# Side-chain substitutions at a nanobody interface with a bacterial cupin

The target was a bacterial cupin domain-containing protein, with the sequence: MFVMNEEGKKFDLKEGIHSTIKGFGGGLMAVENKFEEGAVAPDHKHVHEQIAYIVSGEFEFSLNGEKRLLKAGDSLYAASQEEHGCVCIKAGTVLDVFSPQREDFLQR

The starting binder was a nanobody (VHH) of 119 residues: QVQLQESGGGLVQSGGSLRLSCAASRNISSFAFMGWYRQAPGNQRELVASITNSGIIRYVDSVKGRFTISRDIAENTVYLQMNSLNPEDTAVYYCKGTLVGGGDPFSYWGKGTQVTVSS

Folding the sequences together gives this model.
């Protein structure tokens, strides 16, 4: 499955967070999340393991209550049911990878 | 209902100072993000300074060293101290706060306060 830059299912995850599905196949899903400054992904959890990789911008991420500033090249791993969230400090893009795929995003 | 109310704007000479206040109708420790934005005529609204709930502060390059964002939790107020003002700082200044209620974030804006810097 190739997904070109202008392709992929788009939806707004939360206020100021613009999502594009960049690939999926049951066991994996990649989602490109573009954040406006001040956009918040509230602390939440899910069964899916997740890697968040910072493509650009600056973000304060929370993982199990521990907070860190992440910028381009930084990443985090959230295990199944680990609580995580973020606040966008400088507008940018986060690549989120889930295992298994987020079926709920396919229904959006 | 959340209300944000700016005050402290006005006319000031170049090189002067102003202190903007943003009074919130809710405890400001409830906001995940608060920020000052400005909009000059013909321009888009742009971030000036921001503070997260945990106290992480960001300034845009054009105001670094001249502007200071701070907050007073007891007074439910966020401040923007503006020093060494120049005519390019002339704009309507807006306060923004983002709350997380019921799992969904929502942003609130004040009505704005005019800042005019004369040469």

The site comprised target strand residues K14, G38, V40, E60, K67, L69 and V87 to K90, together with loop residues E15, E37 and P42. In the starting complex, the binder's CDR1 loop lay against target G38, V40 and V87, CDR2 against E37, E60, I89 and K90, and CDR3 mainly against K14, E15, V40 and P42. Numbering runs sequentially along each chain rather than following an antibody scheme.

All complexes were computational models, and the binding outcomes drawn from them were predictions rather than measurements. Each candidate was made from, and compared with, the parent sequence, meaning the best design up to that point.

## The hydrophobic surface and its CDR2 border

The first candidate carried F33T, at a CDR1 phenylalanine that rested against target G38 and V87. It was a far poorer predicted binder and had no reliably modeled pose. Glycine leaves the backbone exposed to a flat ring, and threonine was probably too small to cover that surface.

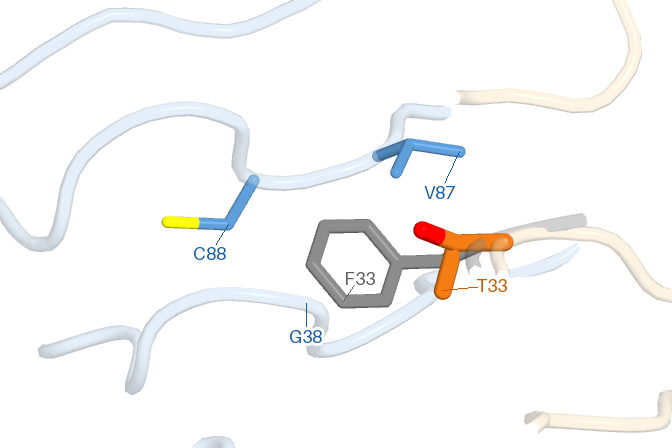
Binder substitution F33T beside target G38, V87 and C88, with the old side chain in gray, the new one in orange and target residues in blue. In every panel, a dashed line is a polar contact in that particular model; the text goes by what most predictions agree on, which may be fewer bonds.

S54P, T98Y and G103Y were introduced together. Binder S54 had hydrogen-bonded to target E60 and T98 had touched target V40, while G103 had no steady partner. This candidate was expected to be a much weaker binder, and its placement was uncertain. Loss of the serine hydroxyl, a backbone constrained by proline or crowding by either tyrosine could have been responsible.

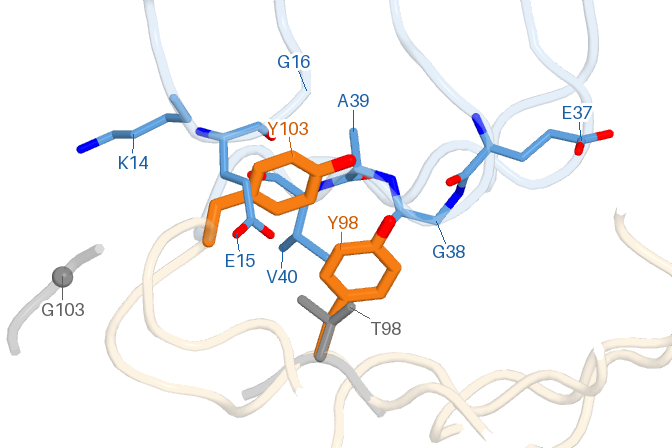
T98Y and G103Y laid onto the parent pose, near target K14, E15, G38 and V40.

R58G was paired with G103N. Binder R58 had formed a salt bridge with target E37, hydrogen-bonded to the backbone of I89 and lain against I89 and K90. Predicted binding was about the same, and the parent sequence was kept. G58 only grazed target I89, but N103 gained a backbone hydrogen bond to target K14 and binder T52 bonded to target E60. These gains may have offset the loss of the arginine and of some CDR3 contacts with target V40 and E15.

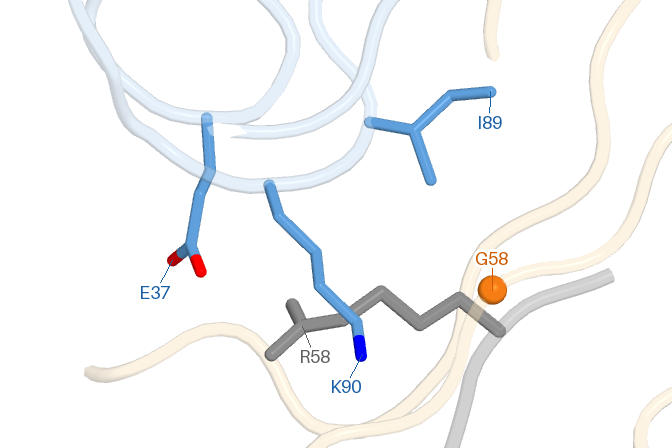
R58G with target E37, I89 and K90.

T52N replaced a CDR2 threonine that sat against target I89. The result was a far poorer predicted binder, for which no dependable complex emerged. Asparagine lacks threonine's methyl group and β-branching, so it probably made a worse partner for isoleucine.

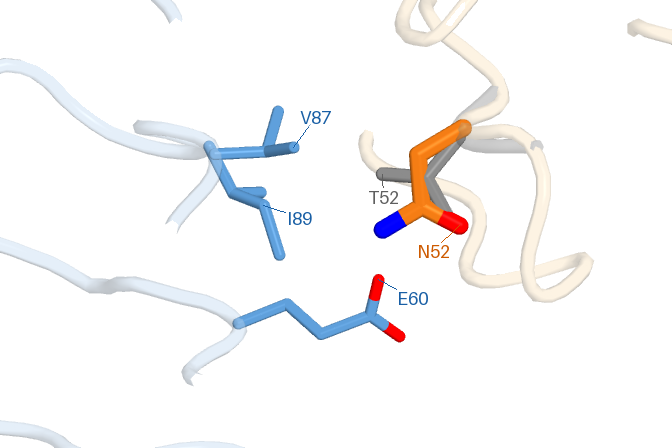
T52N laid onto the parent pose, beside target E60, V87 and I89.

R58Q and G103K again altered the arginine spanning target E37, I89 and K90 and the unengaged CDR3 glycine. A weaker binder was expected from this pair. Q58 still lay along target I89 and K90 but lost the polar interactions, while K103 made a backbone hydrogen bond to target K14. Since removal of the arginine had been tolerated earlier, a positive charge near K14 may have contributed, although neither substitution was tested alone.

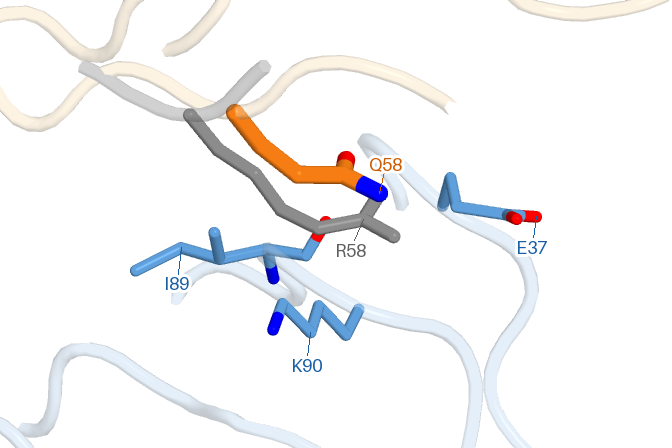
R58Q beside target E37, I89 and K90.

## The target lysines K14 and K90

D104E lengthened the CDR3 acid that formed a salt bridge with target K14. The candidate was a better predicted binder and became the parent sequence. E104 made the same salt bridge, so the contacts alone did not explain the gain. The additional methylene may have let the charges meet with less strain.

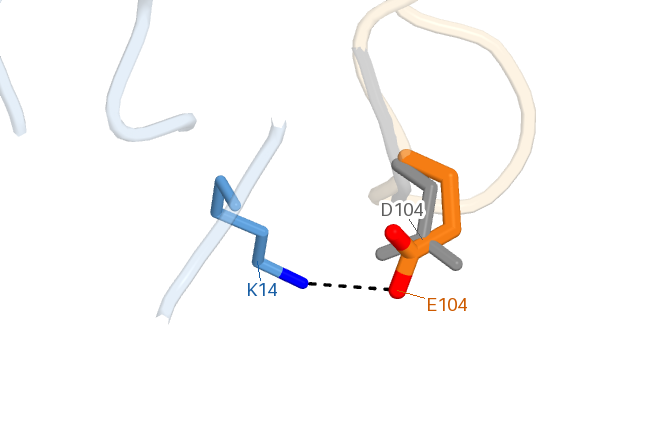
D104E and target K14.

R58Y put an aromatic ring in place of the arginine, which paired with target E37 but also lay close to the like charge of target K90. It was expected to bind about as well, and was not carried forward. Y58 retained the packing against target I89 and K90, and binder T52 gained a hydrogen bond to target E60. The salt bridge therefore appeared dispensable, perhaps because repulsion from K90 had cancelled part of its benefit.

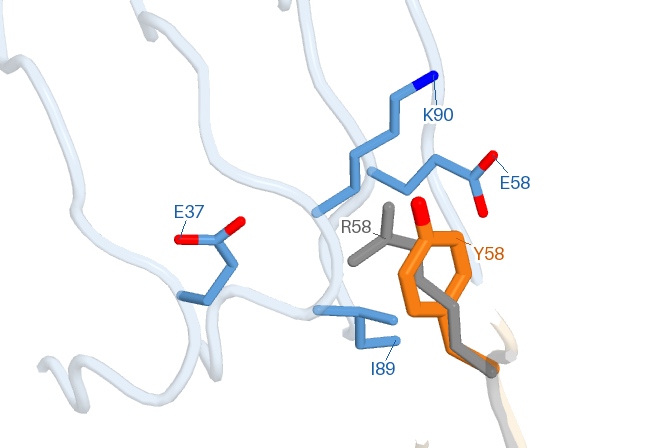
R58Y among target E37, E58, I89 and K90.

The next candidate combined R58D, at the same arginine, with K96Y and P105S. Binder K96 had only brushed target E37 and G38, whereas P105 had rested on target K14 and P42. The combination was a far poorer predicted binder. This was despite a salt bridge from D58 to target K90 and a hydrogen bond from S105 to the backbone of target V40, with Y96 remaining a marginal contact. Loss of proline's packing and rigidity, or an acid placed near target E37, may have outweighed the new bonds.

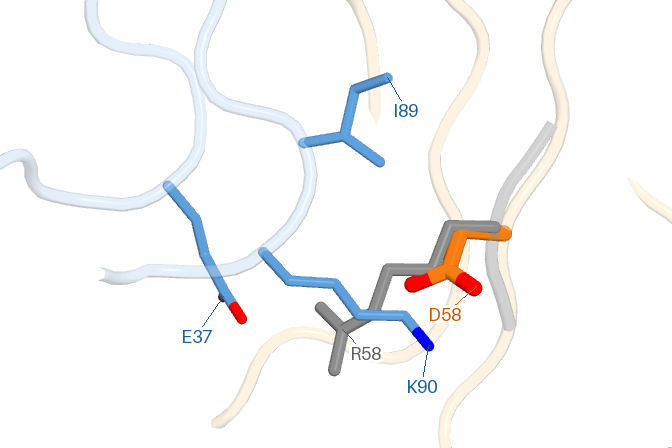
R58D with target E37, I89 and K90.

## The CDR contacts from V40 to K67

A32V, T52S and P105A changed binder residues that touched, respectively, target V40, I89, and the K14 and P42 pair. Together they were expected to give a much weaker binder. V32 reached target V87 as well as V40, S52 exchanged its packing for a hydrogen bond to target E60, and A105 moved onto V40. Binder S107 also lost its hydrogen bonds to target E15. A less well-ordered CDR3 or reduced cover over I89 could have accounted for the decline.

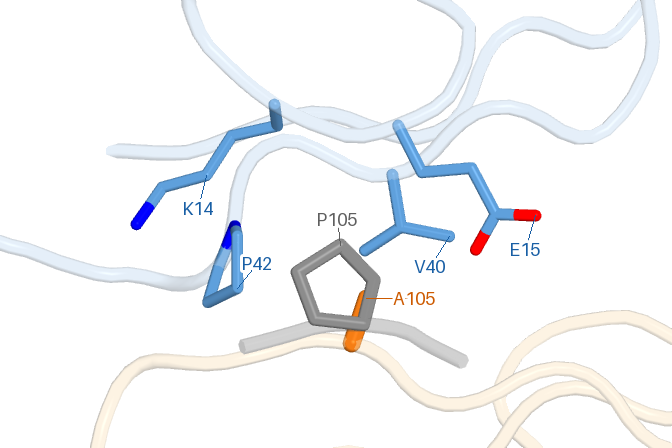
P105A near target K14, E15, V40 and P42.

N53S altered a CDR2 residue with no steady contact, and the accompanying E104D shortened the acid paired with target K14. This was a poorer predicted binder. S53 made only glancing contact with target K67, and D104 kept the salt bridge. The outcome agreed with the earlier preference for glutamate, though an effect of S53 could not be excluded.

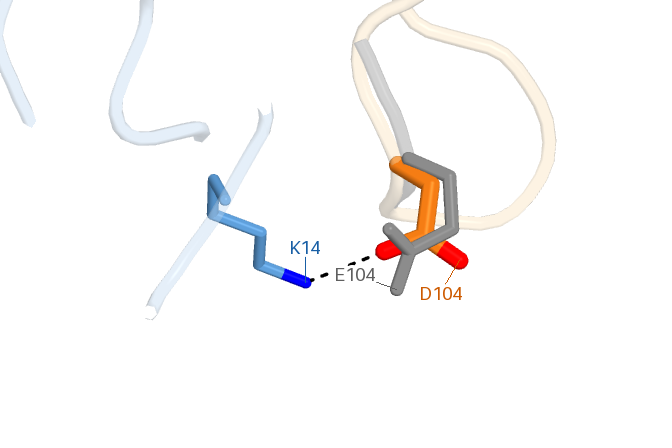
E104D and target K14.

I56H, R58K and K96R came next. Binder I56 had lain against target E60 and I89, R58 had bridged to target E37, and K96 had lightly touched E37 and G38. The candidate was expected to be a weaker binder. H56 contacted target L69 and I89, K58 formed its salt bridge with target E58 instead, and R96 bonded to the backbone of target E37 and met G38. Histidine may have suited the nonpolar I89 less well than isoleucine did, but the individual effects were unresolved.

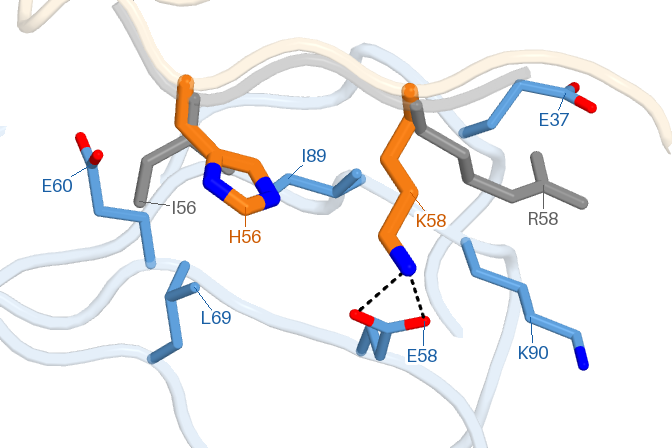
R58K and I56H with target E37, E58, E60, L69, I89 and K90.

S54D placed a carboxylate where the binder's serine had hydrogen-bonded to target E60. On its own, it produced a far poorer predicted binder. D54 gained a salt bridge with target K67 but sat against the negative charge of E60. Although some contacts formed elsewhere, CDR1 lost its packing with target V40 and V87, and binder R58 lost its bridge to target E37. Repulsion from E60 probably shifted the wider interface.

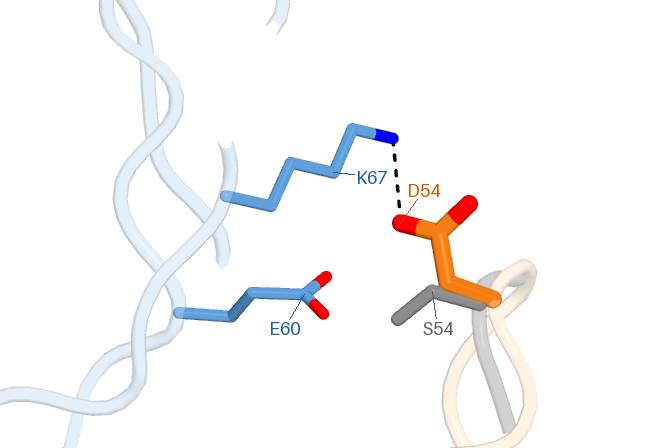
S54D beside target E60 and K67.

## The surface around G38, V40 and V87, and its polar edges

F33H and T98F exchanged the binder's ring over target G38 and V87 and enlarged its threonine next to target V40. A much weaker binder was expected, and the nanobody could not be placed with confidence. Histidine is smaller and more polar than phenylalanine, while F98 may have been too bulky, as was possible for tyrosine earlier.

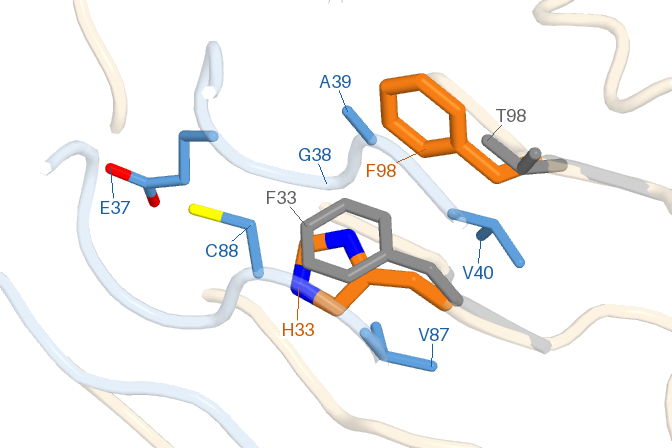
F33H and T98F near target E37, G38, V40 and V87.

F33S and T52P replaced the same ring and the threonine adjoining target I89. This too was a far poorer predicted binder, without a trustworthy pose. Serine presumably left target G38 and V87 uncovered, and proline may also have distorted CDR2.

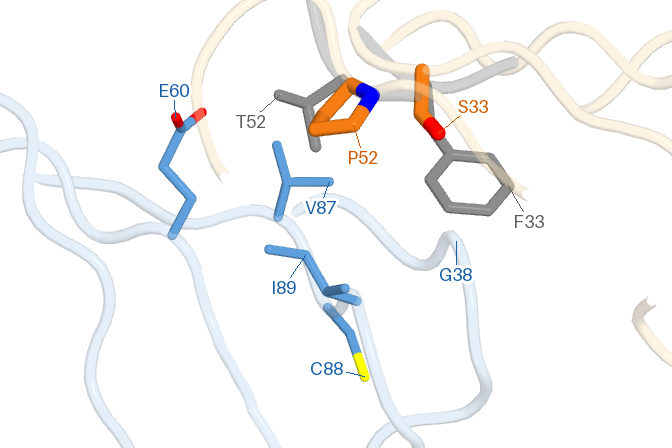
F33S and T52P laid onto the parent pose, with target G38, E60, V87 and I89.

R58K was then combined with S107D. The arginine had paired with target E37, and binder S107 had made backbone and side-chain hydrogen bonds to target E15. The pair was expected to make a far weaker binder. No reliable pose was available to interpret, but an acid facing E15 would plausibly have been repelled. The lysine, present in an earlier poorer candidate, may also have contributed.

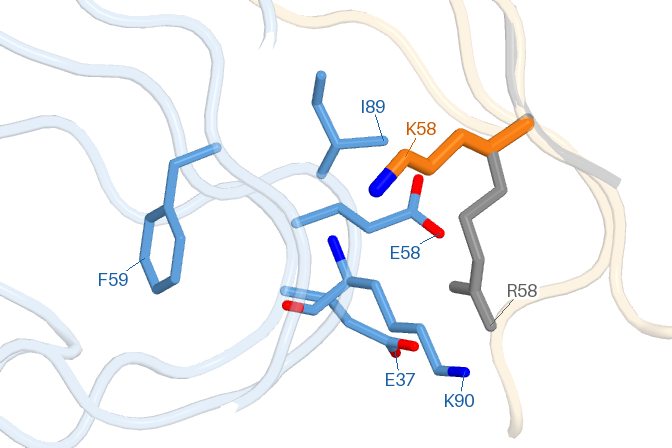
R58K laid onto the parent pose, near target E37, E58, I89 and K90.

F33Y and T52I added a hydroxyl to the ring on target G38 and V87 and replaced the threonine on target I89. The candidate was expected to be a stronger binder and became the parent sequence, retaining E104. Y33 kept the ring's contacts and extended to target E37. I52 spanned target E60, V87 and I89, although binder I56 no longer touched E60. Fuller coverage of this surface was the likely reason, but the gain could not be assigned to either substitution alone.

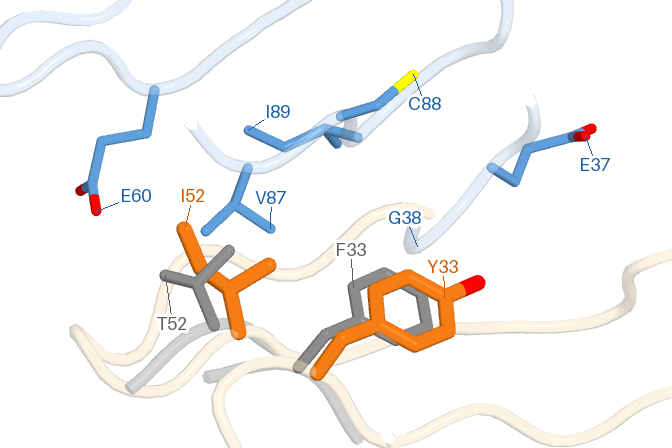
F33Y and T52I with target E37, G38, E60, V87 and I89.

A32K, N53Q and T98V were made together. Binder A32 and T98 had both touched target V40, and N53 had lacked a steady partner. The result was a better predicted binder, and all three substitutions were kept. K32 and V98 remained against V40, Q53 grazed target K67, and binder P105 lost a contact with V40. These contacts offered no clear explanation, though valine, similar to threonine in shape but nonpolar, may have matched V40 better.

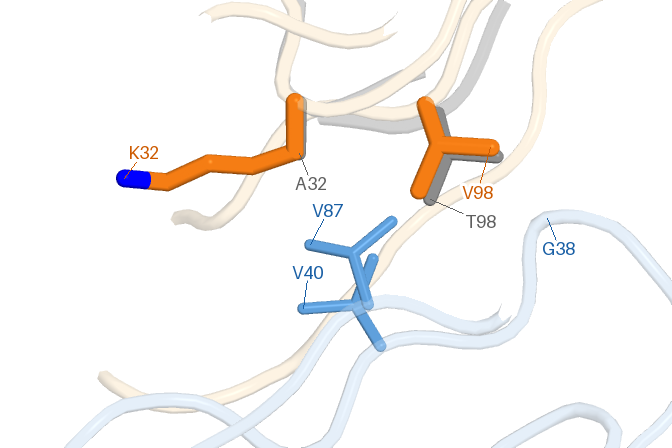
T98V and A32K beside target G38, V40 and V87.

## The interface as a whole

The best design carried A32K, F33Y, T52I, N53Q, T98V and D104E. It was a far better predicted binder than the starting nanobody, and its interface was modeled with confidence.

Its sequence was: QVQLQESGGGLVQSGGSLRLSCAASRNISSFKYMGWYRQAPGNQRELVASIIQSGIIRYVDSVKGRFTISRDIAENTVYLQMNSLNPEDTAVYYCKGVLVGGGEPFSYWGKGTQVTVSS

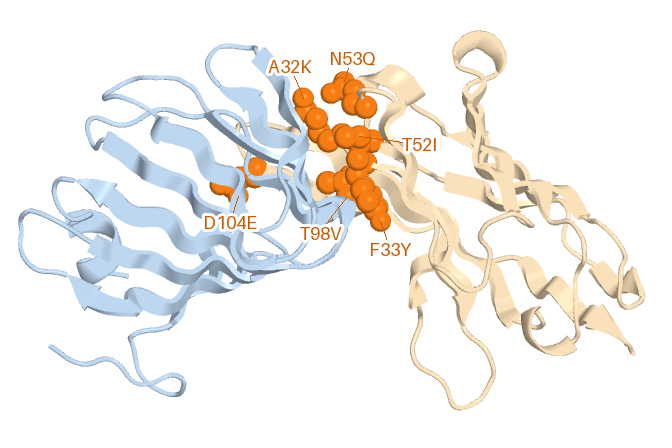
The whole final complex, with the target in pale blue, the binder in pale orange and side chains that differ from the start as orange spheres.

The predictions favored close packing over target G38, V40, V87 and I89. In the binder, this meant phenylalanine or tyrosine at position 33 and β-branched side chains at 52, 56 and 98, with Y33, I52, I56 and V98 in the best combination. Around that core, they favored glutamate over aspartate at 104 for target K14, and retained proline at 105 against K14 and P42 and serines at 54 and 107 as hydrogen-bond partners for target E60 and E15. Binder position 58 was more permissive, with arginine and tyrosine serving about equally along target I89 and K90.

The clearest choices to avoid, each tested alone, were threonine at binder position 33, asparagine at 52 and aspartate at 54. Combined substitutions also argued, less directly, against aromatic residues at 98, prolines at 52 or 54, an acid at 107 and replacement of P105. New salt bridges did not by themselves improve predicted binding, as they appeared in several poorer candidates that had also given up existing packing.